Client: The target is the DUF1844 domain-containing protein from a Planctomycetota bacterium.

Target sequence: MSEEKKQEEPSEELQAQPTSEAAESKAAESKEGGNPHTPNMAPPPVDFKLFIEGFVGQALVALGKIPHPISGKTSVELPWARYFIDILGMLEDKTAGNLDKETASLLESRLTMLRMTYVDMQK

Starting binder: DDDDDDMEEFLRGYLMLLMYQAFQAVNELKENGVSKEELKRLVDKIERNFYRIIDEYPREDGGDGDELYDMLEEFIRALRRKVDQ

A model of the two together, with the target as the first chain:
């Protein structure tokens, strides 16, 4: 007499709803980010041009062309300028062929300006 | 030169990102119990630094920078309201 040991998988409930507790902890992070008690200022749109301009601004600050937004002081930090320029260069490489013409031109124009400025700053 | 229009577009985008980040930072400090007086001093510093960025960044015919200053004034007003809540 050989009964097969069919260990029926314990039929787990297909209660996808309760599994939302794990998703809830991740959603809680989102909810807190969208907490109604936060300021009435909506976040800026998710936009690649805006993302680019953030790094451009940081590079210009490091090149001493814009005052630092927190300290209000102007200084030249060439290693940091190079870092942000290199990030933009990486973004250009990684997005090649995937940007509309206007956005690609923007990125190229910003990089050209920053690289020229960086070279001018190296005496 | 006409590159100044390009630079005004840059400033508008960059300042928008900075304004959002500053608003988040002030709100977090407020939620963490930083005093209203310290928050007001921070907002004053933010205002001065942002005006300096607009004033000192070269762009075409600075007399027509009113749109950027208007954007900044609205932001600072909103920030002060948040601090006073």
């Amino acid at each position: 007499m050989s009964e097969e040991k069919k260990q029926e998988e314990p039929s787990e409930e297909l209660q996808a709803q309760p599994t939302s507790e794990a998703a809830e902890s991740k959603a809680a992070e989102s909810k807190e980010g969208g907490n109604p008690h936060t300021p009435n200022m909506a976040p800026p749109p998710v936009d690649f041009k805006l993302f680019i301009e953030g790094f451009v601004g940081q590079a210009l600050v490091a090149l001493g062309k814009i005052p630092h937004p927190i300290s209000g002081k102007t200084s030249v930090e060439l290693p940091w300028a190079r870092y942000f320029i290199d990030i933009l260069g990486m973004l250009e490489d990684k997005t090649a062929g995937n940007l509309d013409k206007e956005t690609a031109s923007l990125l190229e124009s910003r990089l050209t300006m920053l690289r020229m400025t960086y070279v001018d700053m190296q005496k | 030169d006409d590159d100044d229009d390009d630079m005004e577009e840059f400033l508008r985008g960059y300042l928008m990102l900075l304004m959002y980040q500053a608003f988040q930072a002030v709100n977090e400090l407020k939620e963490n119990g930083v005093s209203k007086e310290e928050l007001k001093r921070l907002v004053d510093k933010i205002e001065r630094n942002f005006y300096r960025i607009i004033d000192e960044y070269p762009r075409e015919d600075g007399g027509d920078g009113d749109e950027l200053y208007d954007m900044l004034e609205e932001f600072i007003r909103a920030l002060r309201r948040k601090v006073d809540q």

Consultant: Every structure and binding effect we discuss is a computed prediction, not a measurement.

Client: Binder F10, in helix 1, rests against target E53, V56, G57, L60 and I66. In which direction does F10E push predicted binding?

Consultant: Sharply downward, with no reliable pose. A charged carboxylate probably cannot replace an aromatic ring on this largely nonpolar patch.

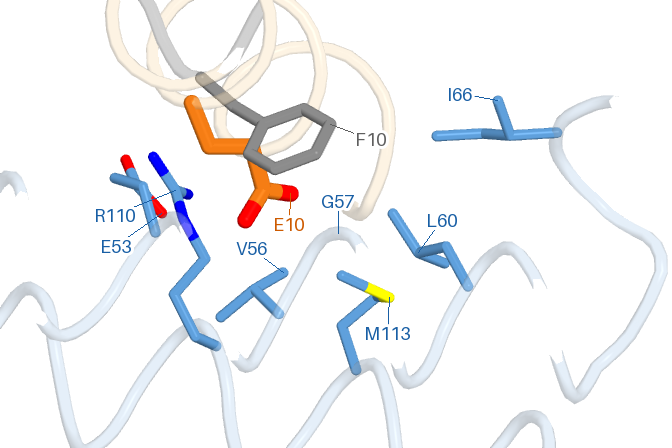
F10E near target E53, V56, G57, L60 and I66, with the old side chain gray, the new one orange and target residues blue. Dashes in these pictures mark polar contacts in a single prediction; the discussion ignores those that don't recur across predictions.

Client: In helix 1, G13 grazes target L50, and F23 lies against target M41. Any binding penalty from G13P/F23H?

Consultant: Yes, a large predicted penalty, and the pose is uncertain. Proline may disrupt the helix, and the more polar histidine may suit methionine poorly, but neither can be blamed separately.

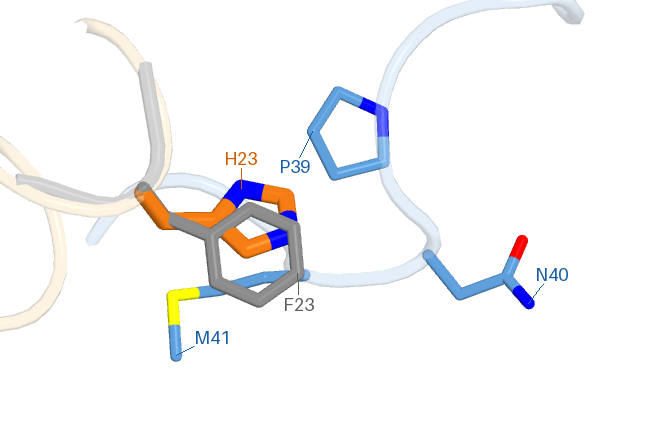
F23H beside target P39, N40 and M41.

Client: K82, in helix 3, just reaches target H37 and T38. True or false: K82R would outperform the best design so far.

Consultant: False, it is predicted to underperform, with no dependable pose. The charge is conserved, and such faint contacts don't explain the loss.

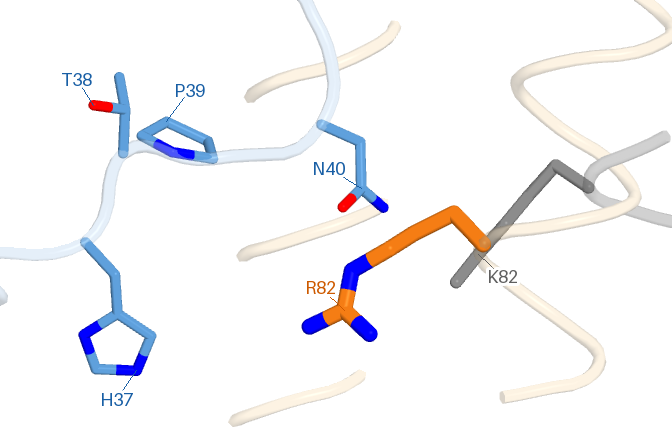
K82R near target H37, T38, P39 and N40.

Client: I53, in helix 2, nestles against target I66, P67 and P69. How's binding affected by I53A?

Consultant: Very negatively in the prediction, which yields no convincing complex. Alanine is probably too small to cover that nonpolar stretch of loop.

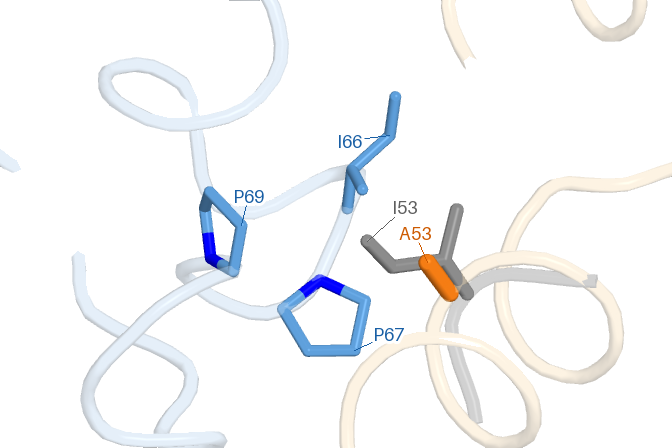
I53A with target I66, P67 and P69.

Client: Y20, in helix 1, lies along target A42, P43 and P44. Which way does Y20F push predicted binding?

Consultant: Upward, so it is carried forward. The ring still meets target P43 and P44. This nonpolar stretch may favor a ring without a hydroxyl, which needs water or a hydrogen-bond partner.

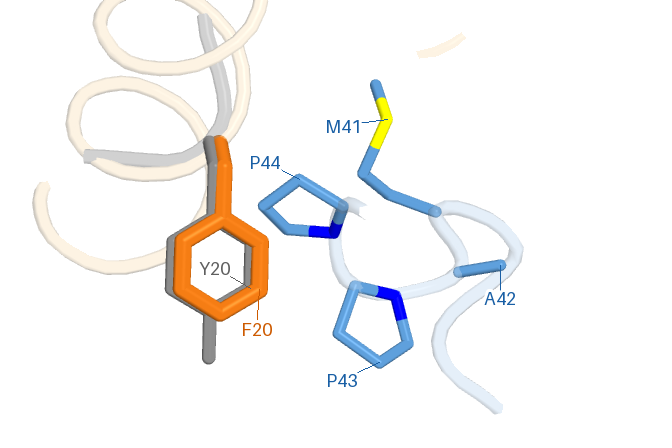
Y20F alongside target M41, A42, P43 and P44.

Client: M16, in helix 1, touches target P44. Any penalty from adding M16R?

Consultant: Yes, a heavy predicted one, and the binder's placement becomes unclear. Arginine likely brings a poorly accommodated charge up against the proline.

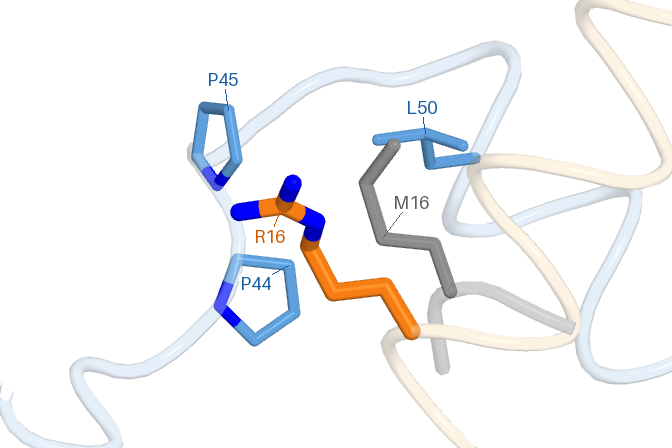
M16R near target P44, P45 and L50.

Client: Y14, in helix 1, covers target G57. True or false: Y14E would bind better than the best design so far.

Consultant: False, it is expected to do far worse, with no trustworthy pose. Glycine leaves room for a ring to lie against the target's helix. Glutamate probably loses that cover and may repel target E53.

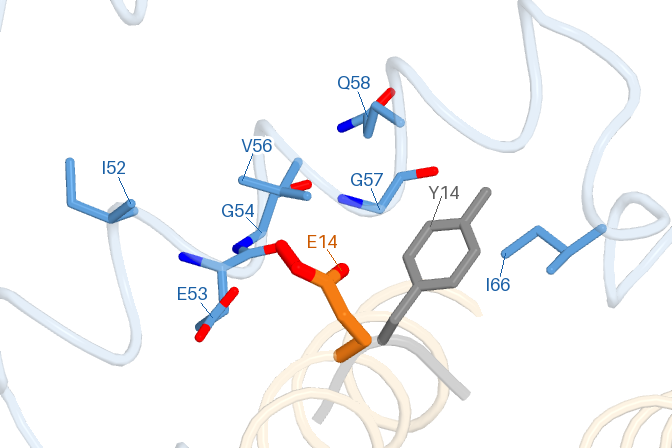
Y14E with target E53, G54, G57 and Q58.

Client: L17, also in helix 1, contacts target P44. How's modelled binding affected by L17M?

Consultant: Very negatively, and no clear pose emerges. Both residues are hydrophobic, so leucine's compact, branched shape may be what matters.

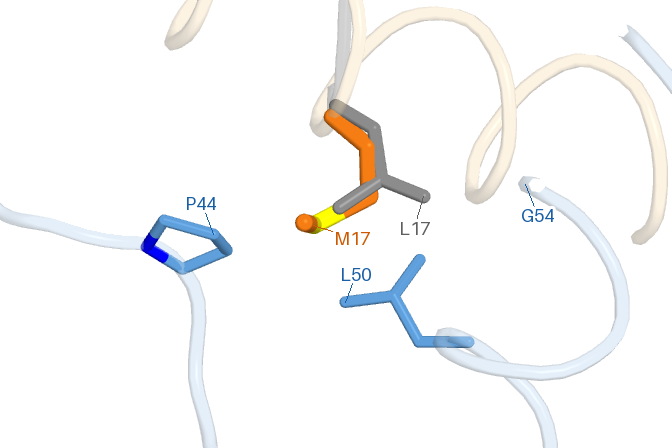
L17M beside target P44, L50 and G54.

Client: F75, in helix 3, leans on target M41. In which direction does F75M move predicted binding?

Consultant: Downward. The methionine still meets target M41, while the pose shifts, bringing binder F23 onto target T38 and binder I46 onto target I70. Those additions apparently don't make up for losing a broad, rigid ring.

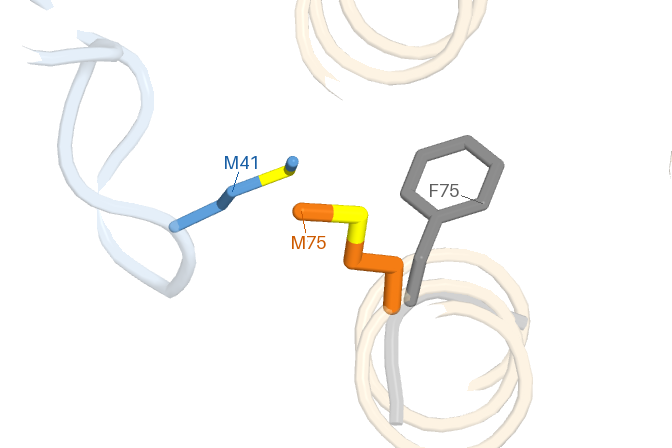
F75M with target M41.

Client: Back to L17 and its contact with target P44. Any binding penalty from L17Y?

Consultant: Yes, a large predicted one, without a credible pose. Tyrosine may be too bulky. Together with L17M, this suggests a space closely fitted to leucine.

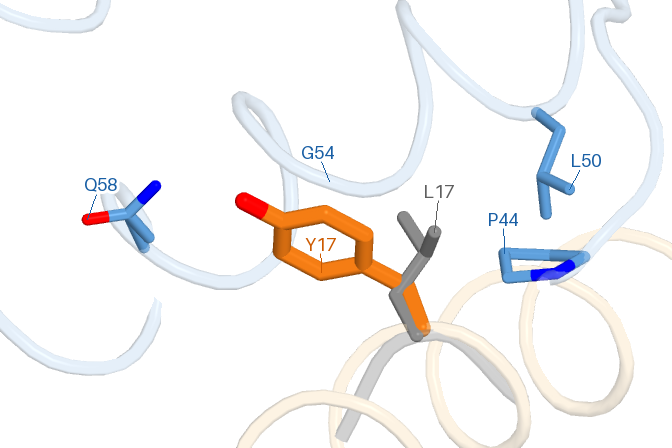
L17Y near target P44, L50, G54 and Q58.

Client: E31, in helix 1, has no consistent target contact. True or false: E31Q would outperform the best design so far.

Consultant: False, they roughly tie in predicted binding, so Y20F remains the only substitution kept. Glutamine brushes target H37, and binder M16 loses contact with target P44. The position seems too peripheral for its charge to matter.

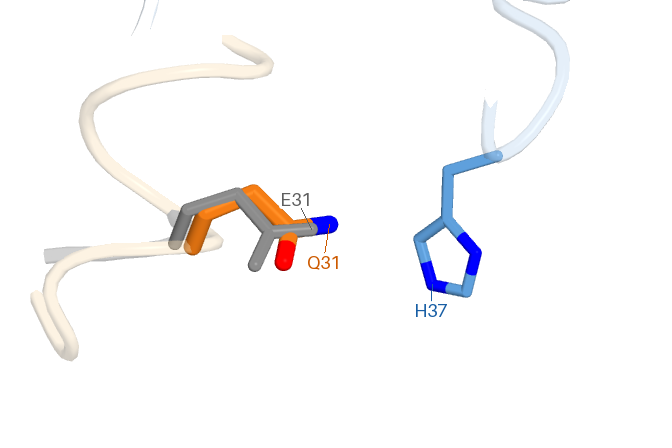
E31Q with target H37.

Client: Y57, in a binder loop, sits against target L60 and I66. How's predicted binding affected by Y57F?

Consultant: Positively, and it joins Y20F. The ring keeps both contacts, and binder D6 gains a salt bridge to target R110. Dropping the hydroxyl plausibly suits these aliphatic partners, though the bridge may contribute.

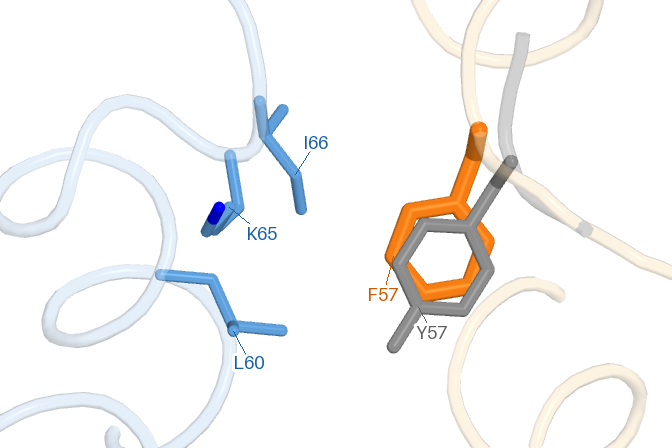
Y57F beside target L60, K65 and I66.

Client: E56, in helix 2, skims target P67. Which way does E56A push modelled binding?

Consultant: Upward, so it is kept too. Alanine lightly touches target K65 and I66, while binder F10 loses contact with target I66. The contacts don't explain the gain, but alanine favors helices, and removing a charge beside nonpolar loop residues may help.

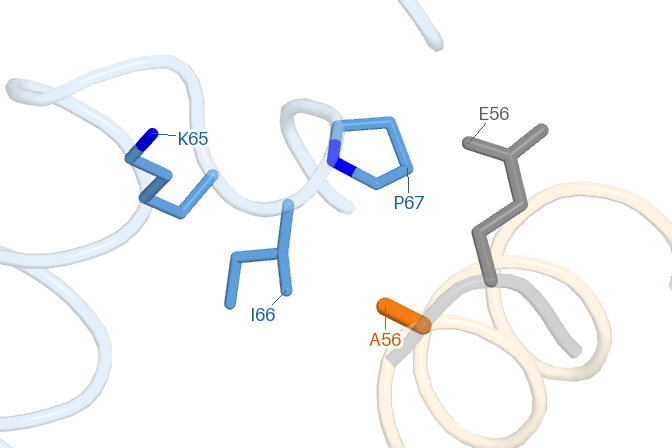
E56A near target K65, I66 and P67.

Client: L42, in helix 2, only grazes target I70. Any binding penalty from L42I?

Consultant: None predicted, and no bonus either, so leucine stays. Isoleucine makes no lasting contact, suggesting a marginal position. Elsewhere, binder E9 forms a salt bridge with target K49, and binder F57 picks up target L60, without evident benefit.

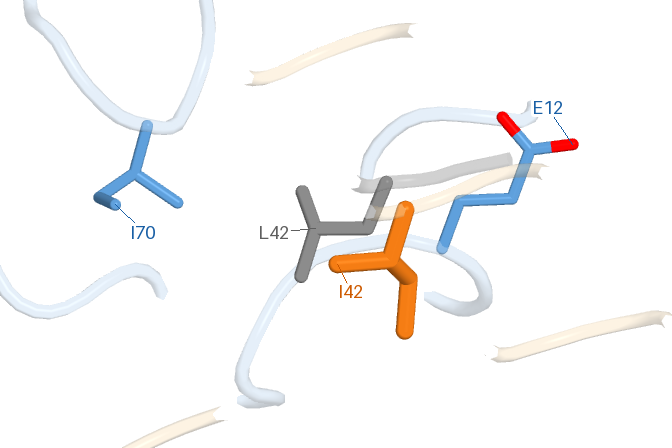
L42I with target E12 and I70.

Client: N27, in helix 1, lacks a regular partner on the target. True or false: N27D would beat the best design so far.

Consultant: False, the prediction is about level, and it isn't kept. Aspartate just reaches target N35, probably too lightly to matter. Binder E9 gains the bridge to target K49, while binder F23 loses target N40.

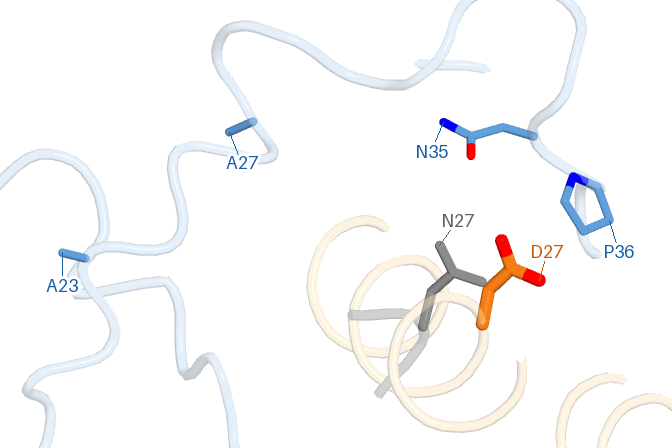
N27D near target N35 and P36.

Client: L18, in helix 1, rests on target P69, while M71, in helix 3, has no stable target contact. How's binding affected by L18Q/M71R?

Consultant: Positively, by prediction, and both are carried forward. Glutamine still meets target P69, and arginine finds no regular partner. The pose shifts: binder E9 bridges to target K49, binder F10 gains a backbone hydrogen bond to target E53, and binder Y14 reaches target P69. That reseating may explain the gain, but neither substitution can be credited alone.

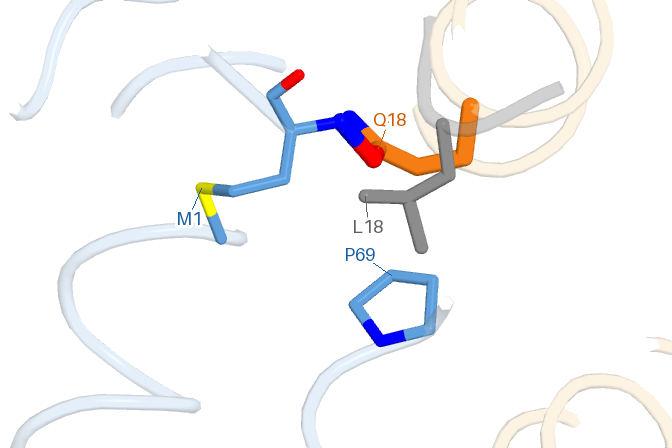
L18Q with target M1 and P69.

Client: F10 now has that hydrogen bond and lies against target E53, V56, G57 and L60. In which direction does F10L push predicted binding?

Consultant: Steeply downward, leaving no reliable pose. Since leucine and glutamate both fare badly, the patch probably needs the ring's size and flat face as well as its hydrophobicity.

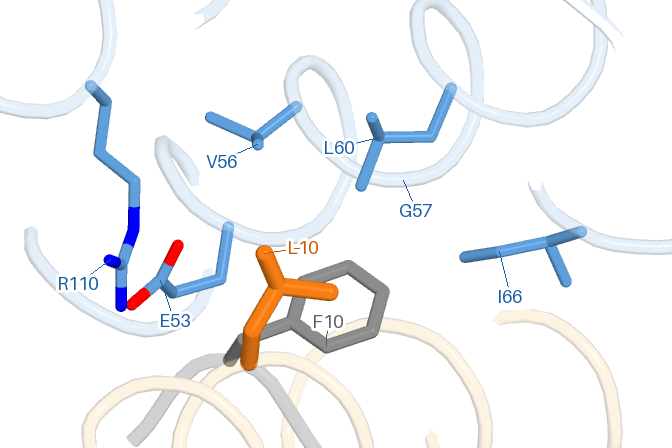
F10L beside target E53, V56, G57 and L60.

Client: K82 now just brushes target T38. Any binding penalty from K82L?

Consultant: None expected, and no bonus, so lysine stays. Leucine has no persistent contact, and the pose shifts, bringing binder F20 onto target M41 and binder N27 onto target T38. The positive charge seems dispensable, which leaves the K82R result unexplained.

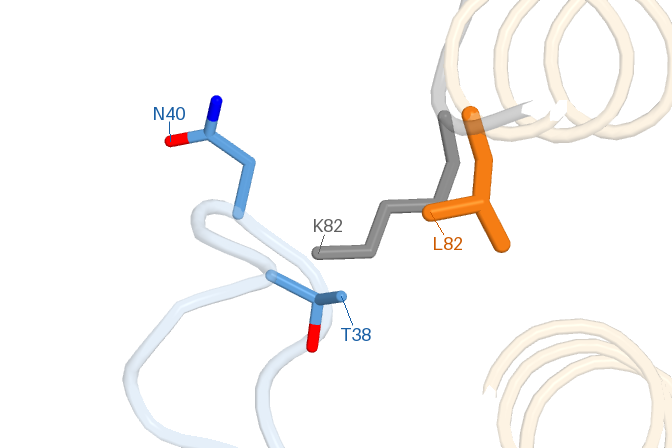
K82L near target T38 and N40.

Client: F20 spans target A42, P43 and P44. True or false: F20V would outperform the best design so far.

Consultant: False, it is predicted to bind far worse, with no well-defined pose. Valine probably cannot reach across the prolines as either aromatic residue does, and it suits helices less well.

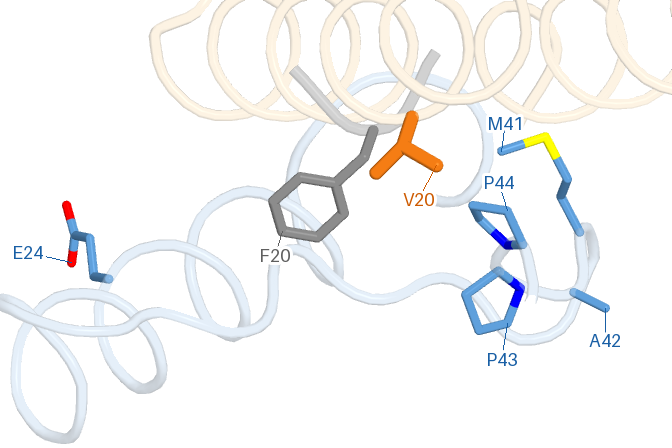
F20V alongside target M41, A42, P43 and P44.

Client: Which design is best overall?

Consultant: The one carrying L18Q/Y20F/E56A/Y57F/M71R. It is predicted to bind far better than the start, and its interface is modelled with confidence.

Final binder: DDDDDDMEEFLRGYLMLQMFQAFQAVNELKENGVSKEELKRLVDKIERNFYRIIDAFPREDGGDGDELYDRLEEFIRALRRKVDQ

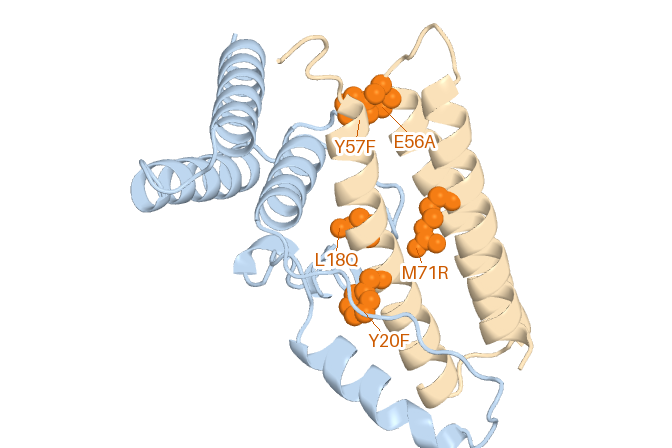
The final complex, with the target pale blue, the binder pale orange and the side chains that differ from the start as orange spheres.

Client: What does this target want from a binder?

Consultant: The predictions favor closely fitted, mostly nonpolar side chains. In binder helix 1, that means aromatic F10 and Y14 over the target helix around G57, leucine at 17 against target P44 and L50, and phenylalanine at 20 along target A42 to P44. Binder M16 lies by target P45, and the rings of binder F23 and F75 meet target M41.

On the target's I66 to P69 loop, they favor isoleucine's bulk at binder position 53 and phenylalanine at 57, with alanine at 56. Binder N49 hydrogen-bonds to the backbone of target P69 and I70, and binder R52 to that of target G72, though no substitution tests either. L18Q/M71R is supported only as a pair.

The predictions argue against charges at binder positions 10, 14 and 16, much smaller side chains at 20 and 53, and even hydrophobic replacements such as F10L, L17M and F75M. Peripheral substitutions mostly change little, although K82R shows that even a conservative one can carry a predicted cost.